Scientist: What is the target?

Colleague: Coiled-coil domain-containing protein 94 from Linum trigynum, possibly just one domain. The site spans strands, loops and a helix near the C-terminus.

Scientist: Here is the target: MENPPRLARTIRAILPVSVRCDTCQGYMYKGSKFNIGKEEVAGEAYLGIPIWRLHFRCSHCLSAFTIKSDPKNSEFVAETGATRQRNLELEQLRAALDEVEVAALEG

And the starting 92-residue minibinder: NPSGLPPMTDAESEVRFRAIVELLKDEPTDDNFDQGIFELLVPDRRNSKNEAEYAAGFERMRPLMTKVKEAIKAGGVDVDAVVRQMLAVHNQ

In silico complex, binder last:
Amino acid sequence: MENPPRLARTIRAILPVSVRCDTCQGYMYKGSKFNIGKEEVAGEAYLGIPIWRLHFRCSHCLSAFTIKSDPKNSEFVAETGATRQRNLELEQLRAALDEVEVAALEG
Amino acid sequence: NPSGLPPMTDAESEVRFRAIVELLKDEPTDDNFDQGIFELLVPDRRNSKNEAEYAAGFERMRPLMTKVKEAIKAGGVDVDAVVRQMLAVHNQ
């Protein structure tokens, strides 16, 4: 009597892009861990790689938002309920690069 | 890269790979390993010149991810060493 899961499975995943929740305006940062629902988008794949829709809950207000994989462009897209905050991602990248440069100078 | 996206730097790739390895350490499920393989392809796709190089990158990563999966399930990995190995594979 083993039935497969009938709905998107809950997995622990990282937030692949920084976003602002459209409901509460709270920020969530790339790299943060979430428990999400994972759904395969029916009938869509790129080079045999499935396209996934990831169902998040805002860590501040619990409103739903979705992010979709885009393997053709090597990206993830904010689909519904949240707006991508590229400025936050660029600030994170700049800080990481500065940290590496400081470490090299310190030897 | 004619995709219109800039190539990823080693620093950006390192941040991404470290987050993936830390996730897999905490939650070493088959679903998370499948997601991790996709995440590892992101730098390879942006740095590849064509579809054939991208597909070849995927096949290069599969054996590495299998070894990482086995090491995590056997009780531990050196995250820094794994991330450096992932970078080395992508920089070939």

Colleague: All structures and binding effects here are computed, not measured. Each trial mutates the best binder so far, the working design.

Scientist: Should I expect Phe38 to Tyr with Tyr54 to Met to change binding?

Colleague: Yes, predicted binding worsens. Binder Phe38 lies against the target's Ile49, Ser69, Pro71 and Phe76, and binder Tyr54 against its Tyr46. The variant cannot be placed reliably, so contacts can't explain the decline.

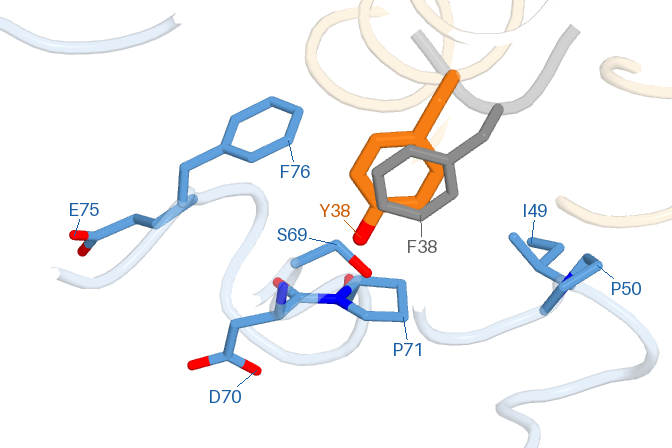
Phe38 to Tyr near target Ile49, Pro71 and Phe76, with the old side chain gray, the new orange and target residues blue. Here and below, any dashes link polar atoms that lie close in one sampled model; the text goes by what most predictions agree on, which may be fewer bonds.

Scientist: Is Glu14 to Met with Asp44 to Ile better, worse or the same?

Colleague: Far better in the prediction, so it becomes the working design. Neither position touches the target consistently, before or after, suggesting an indirect effect. Elsewhere, binder Gln35 gains contact with target Ile14, and binder Ile37 and Leu41 with target Ile49.

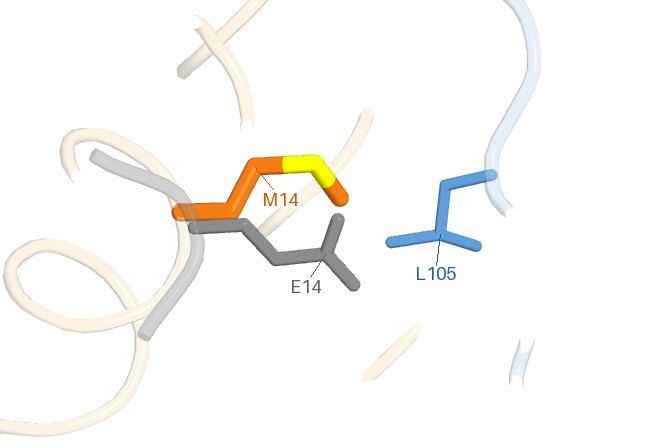
Glu14 to Met near target Leu105, with the old binder superimposed on the new pose.

Scientist: Would Tyr54 to Glu with Ala55 to Phe make a stronger or weaker candidate?

Colleague: Much weaker, as modelled. In the binder's third helix, Tyr54 rests against target Tyr46, Leu47 and Lys72 and hydrogen-bonds to the target's Pro71 backbone. Neither replacement holds a contact, so losing that ring probably matters.

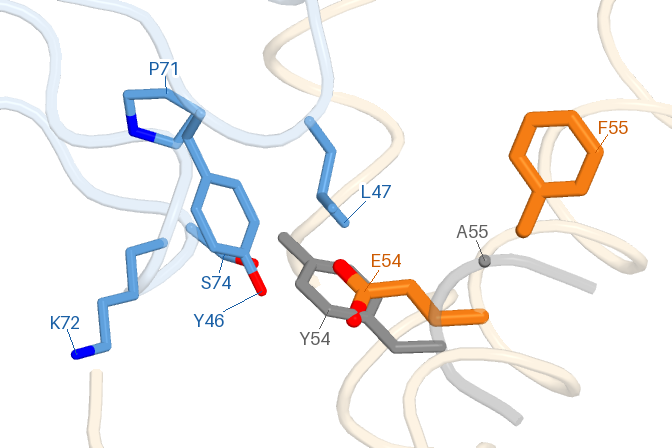
Tyr54 to Glu and Ala55 to Phe near target Tyr46, Leu47, Pro71 and Lys72.

Scientist: If I drop Asp34 to Glu with Leu41 to Tyr, do I miss a better binder?

Colleague: No, predicted binding falls sharply. Both sit in the second helix. Glutamate keeps the salt bridge to target Lys38, but tyrosine trades leucine's packing against target Ile49, Pro71 and Ser74 for a backbone hydrogen bond. The binder shifts, perhaps because the ring is too bulky.

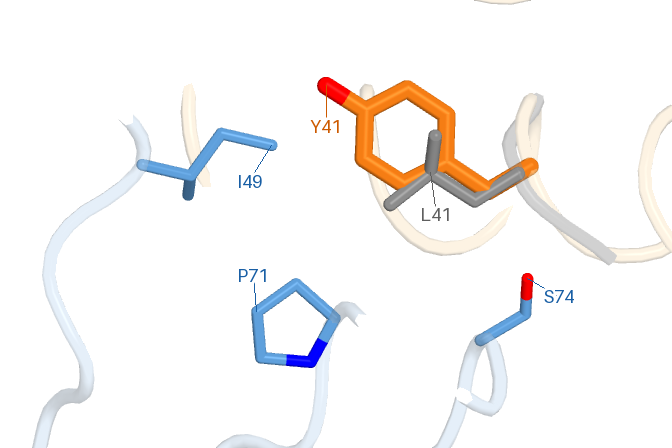
Leu41 to Tyr near target Ile49, Pro71 and Ser74.

Scientist: Does Asn32 to Asp with Arg84 to Ala improve affinity?

Colleague: No, predicted affinity is poorer. Binder position 32 only grazes target Arg12 either way, and 84 has no lasting contact. Binder Asp26 loses its salt bridge to target Lys33, but the cause is unclear.

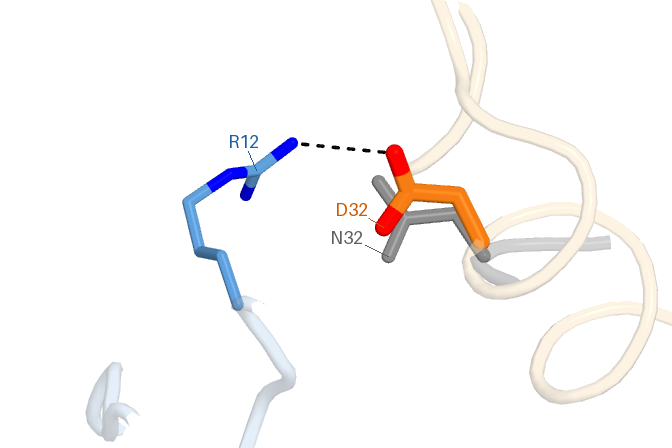
Asn32 to Asp near target Arg12.

Scientist: Does Ala11 to Val with Glu39 to Lys help or hurt?

Colleague: It hurts predicted binding. Valine, in the first helix, sits more closely against target Leu97 and Val100, while lysine gives up a salt bridge to target Lys30. Either could be responsible.

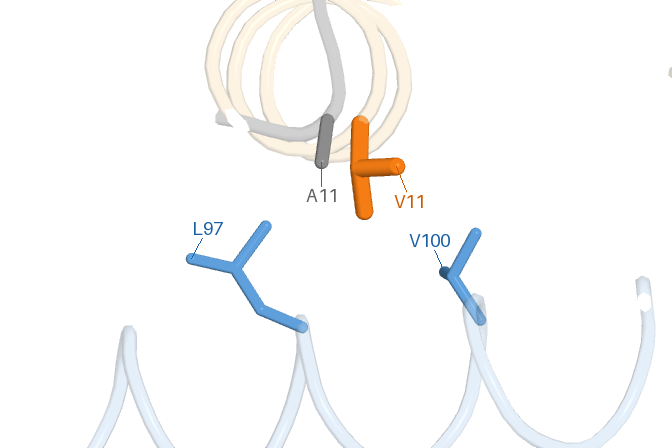
Ala11 to Val near target Leu97 and Val100.

Scientist: Should I expect Gln35 to Met with Phe38 to His to change binding?

Colleague: Yes, predicted binding improves, and the working design takes both. Methionine gives up a hydrogen bond to the target's Ile14 backbone but nestles against its Ile14, Pro16 and Phe76, a nonpolar patch that plausibly suits it. Histidine keeps only target Ser69 and Phi76's aromatic ring as partners. Neither mutation can be credited alone.

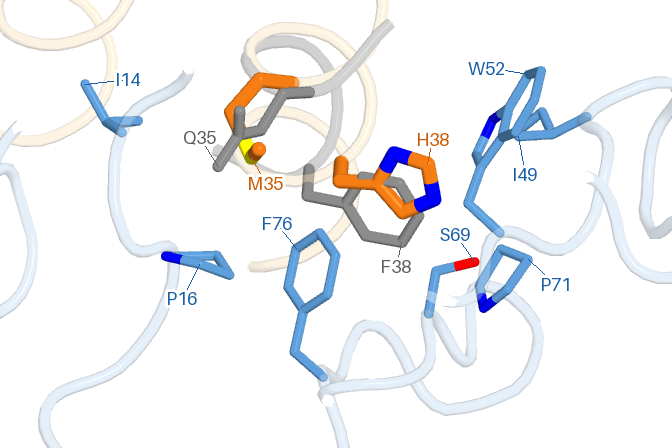
Gln35 to Met and Phe38 to His near target Ile14, Pro16, Ser69 and Phe76.

Scientist: How does Glu12 to Val with Met35 to Leu compare?

Colleague: Far worse, by prediction. Binder position 12 switches from target Leu93 to Leu97. Leucine keeps target Phe76 but exchanges Ile14 and Pro16 for Ala13 and Leu54, so methionine's flexible reach may matter.

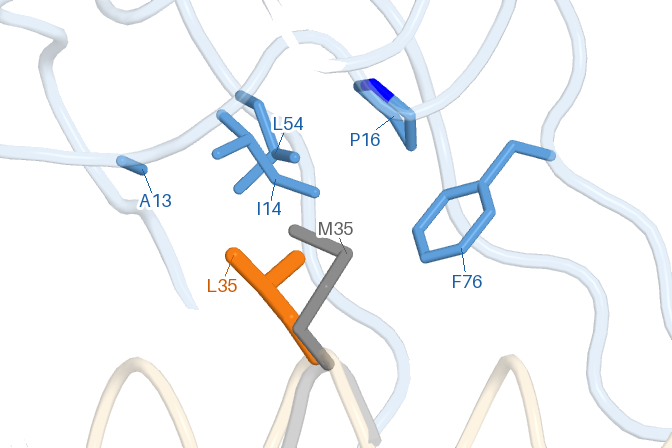
Met35 to Leu near target Ala13, Ile14, Pro16, Leu54 and Phe76.

Scientist: Is Ala11 to Leu with Asp34 to Gln a stronger or weaker candidate?

Colleague: Neither; it is predicted to be about equivalent, so the working design stays. Leucine covers more of the target's helix, while glutamine turns the salt bridge with target Lys38 into a hydrogen bond and touches target Trp52. The effects may be small or may cancel.

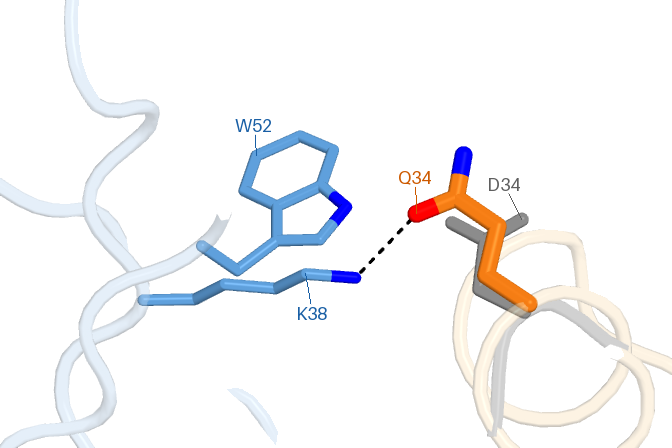
Asp34 to Gln near target Lys38 and Trp52.

Scientist: Would dropping Val15 to Lys with Glu39 to Asp mean missing a better binder?

Colleague: No, modelled binding declines steeply. Binder Val15 fits against target Leu93, Ala96 and Leu97, a nonpolar face that probably suits a charge poorly. Lysine loses those contacts, and aspartate loses the bridge to target Lys30.

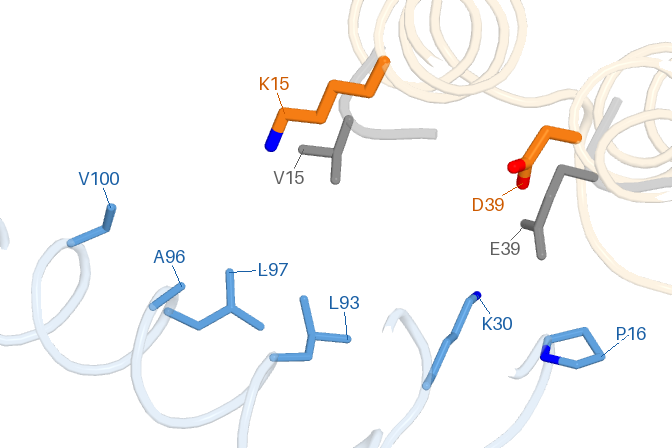
Val15 to Lys and Glu39 to Asp near target Lys30, Leu93, Ala96 and Leu97.

Scientist: Does Ala11 to Pro with Arg16 to His give better affinity?

Colleague: No, computed affinity is poorer. Histidine removes a like-charge pairing with target Lys30, and proline contacts target Leu97. Both look useful, but proline may disturb the binder's first helix.

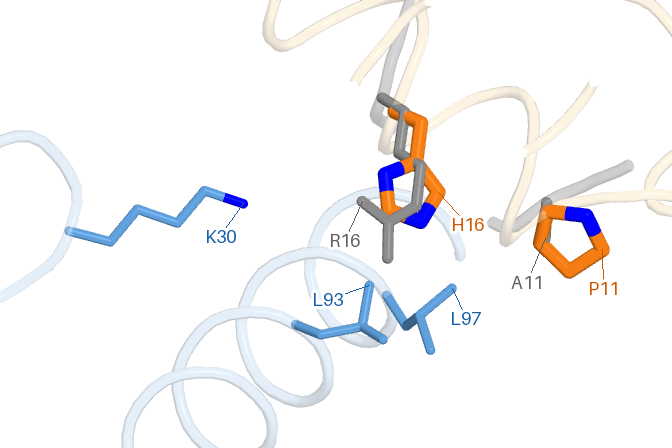
Ala11 to Pro and Arg16 to His near target Lys30, Leu93 and Leu97.

Scientist: Does Leu23 to Tyr with Glu39 to Asp help or hurt?

Colleague: It hurts, in the prediction. Tyrosine still touches target Ile14, and this time aspartate keeps the bridge to target Lys30. However, binder Met35 leaves target Pro16 and Phe76, perhaps displaced by the larger ring.

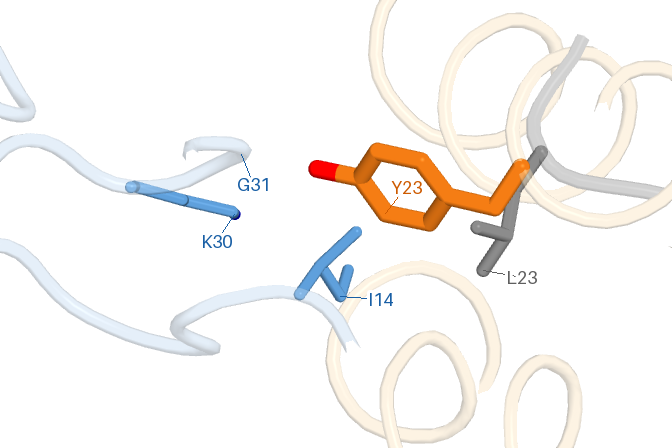
Leu23 to Tyr near target Ile14 and Lys30.

Scientist: Should I expect Asp26 to Phe with Arg45 to Leu to change binding?

Colleague: Yes, predicted binding gets much worse. Phenylalanine lies against target Arg12 and Lys33, but the salt bridge to the latter goes. Leucine keeps target Asn73 and Ser74 but cannot make arginine's hydrogen bond to the Lys72 backbone. Packing apparently fails to replace these polar links.

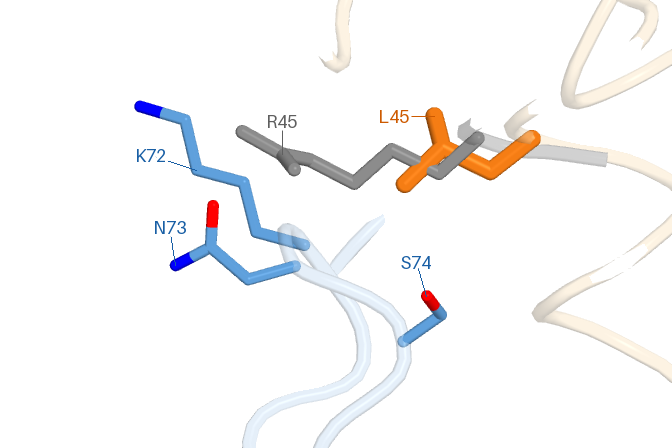
Arg45 to Leu near target Lys72, Asn73 and Ser74.

Scientist: Is Ile37 to Val with Glu39 to Lys better, worse or the same?

Colleague: About the same, as computed, and neither is kept. Valine still reaches target Ile49. Lysine puts a like charge beside target Lys30, so that salt bridge looks dispensable here.

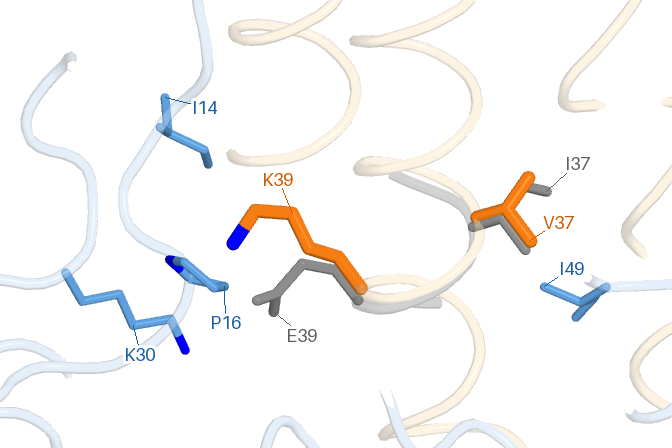
Ile37 to Val and Glu39 to Lys near target Ile49 and Lys30.

Scientist: Would Ala11 to Trp with Leu41 to Ser be stronger or weaker?

Colleague: Much weaker, the prediction says. Tryptophan reaches target Val100 and Ala104. Serine hydrogen-bonds to target Ser74 but abandons Ile49 and Pro71, as tyrosine did, suggesting that leucine's nonpolar fit matters.

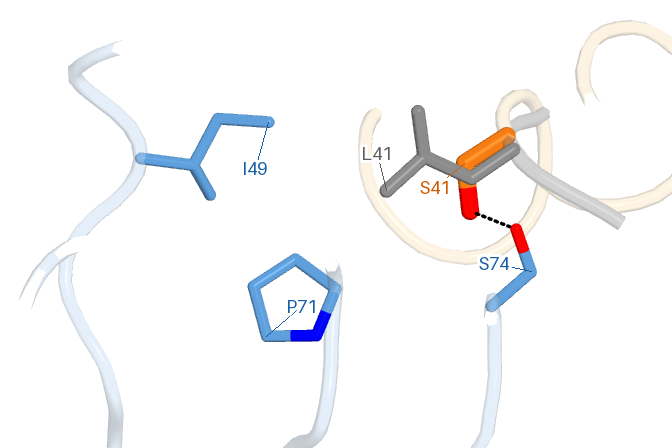
Leu41 to Ser near target Ile49, Pro71 and Ser74.

Scientist: If I drop His38 to Phe with Phe58 to Leu, do I miss a better binder?

Colleague: No, predicted binding declines. The restored phenylalanine touches more of the target than histidine, including Pro71. But leucine, in the third helix, keeps only target Leu47 and loses Ile49, as does binder Ile37.

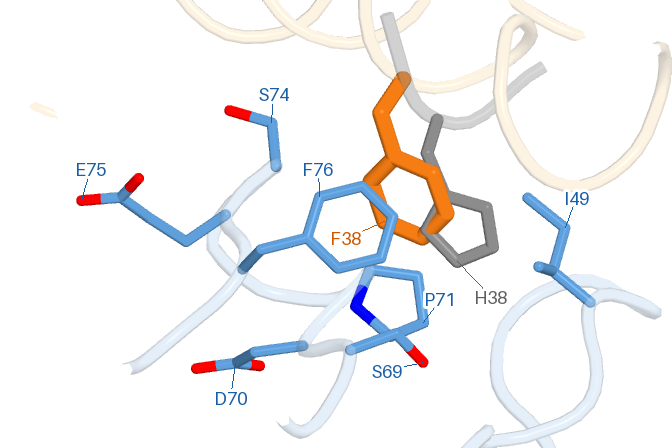
His38 to Phe near target Ser69, Pro71 and Phe76.

Scientist: Does His38 to Phe with Tyr54 to Phe give better affinity?

Colleague: No, predicted affinity is poorer. Binder Phe38 again adds contacts, but without its hydroxyl, position 54 loses the hydrogen bond to the target's Pro71 backbone. Both reversions carry a second mutation, so histidine's advantage remains uncertain.

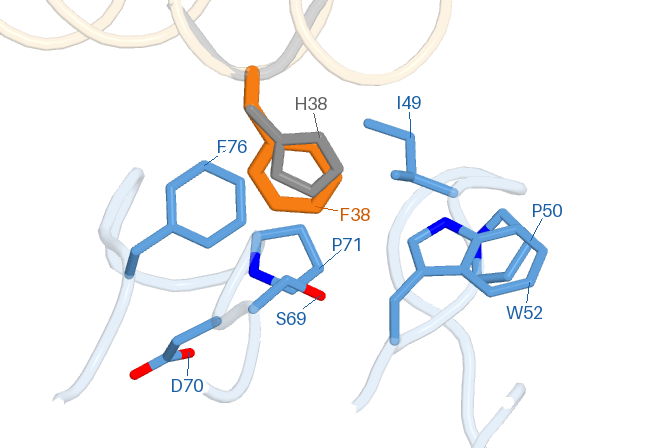
His38 to Phe near target Ile49, Ser69, Pro71 and Phe76.

Scientist: Which design is best overall?

Colleague: The one carrying Glu14 to Met, Asp44 to Ile, Gln35 to Met and Phe38 to His. It is predicted to bind far better than the start, with a confidently modelled interface.

Its sequence is: NPSGLPPMTDAESMVRFRAIVELLKDEPTDDNFDMGIHELLVPIRRNSKNEAEYAAGFERMRPLMTKVKEAIKAGGVDVDAVVRQMLAVHNQ

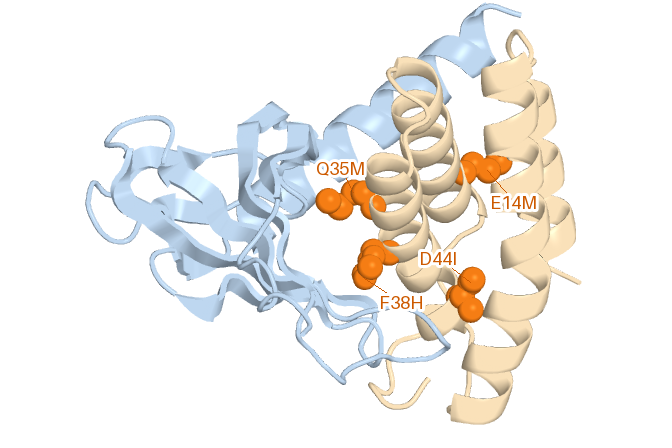
The final complex, with the target pale blue, the binder pale orange and side chains differing from the start as orange spheres.

Scientist: So what does this target want?

Colleague: The predictions favor fitted nonpolar side chains: binder Val15 against the target's helix, Met35 on its Ile14, Pro16 and Phe76, and Leu41 and Phe58 around its Ile49, with His38 beside its Phe76. They also favor polar links from binder Tyr54 and Arg45 to the target's Pro71 and Lys72 backbone, and from binder Asp26 to target Lys33. Binder Met14 and Ile44 seem to help indirectly.

Since mutations came in pairs, single assignments are inferences. Still, the predictions argue against charge at binder positions 15 or 54, tyrosine or serine at 41, and trading those polar links for extra packing.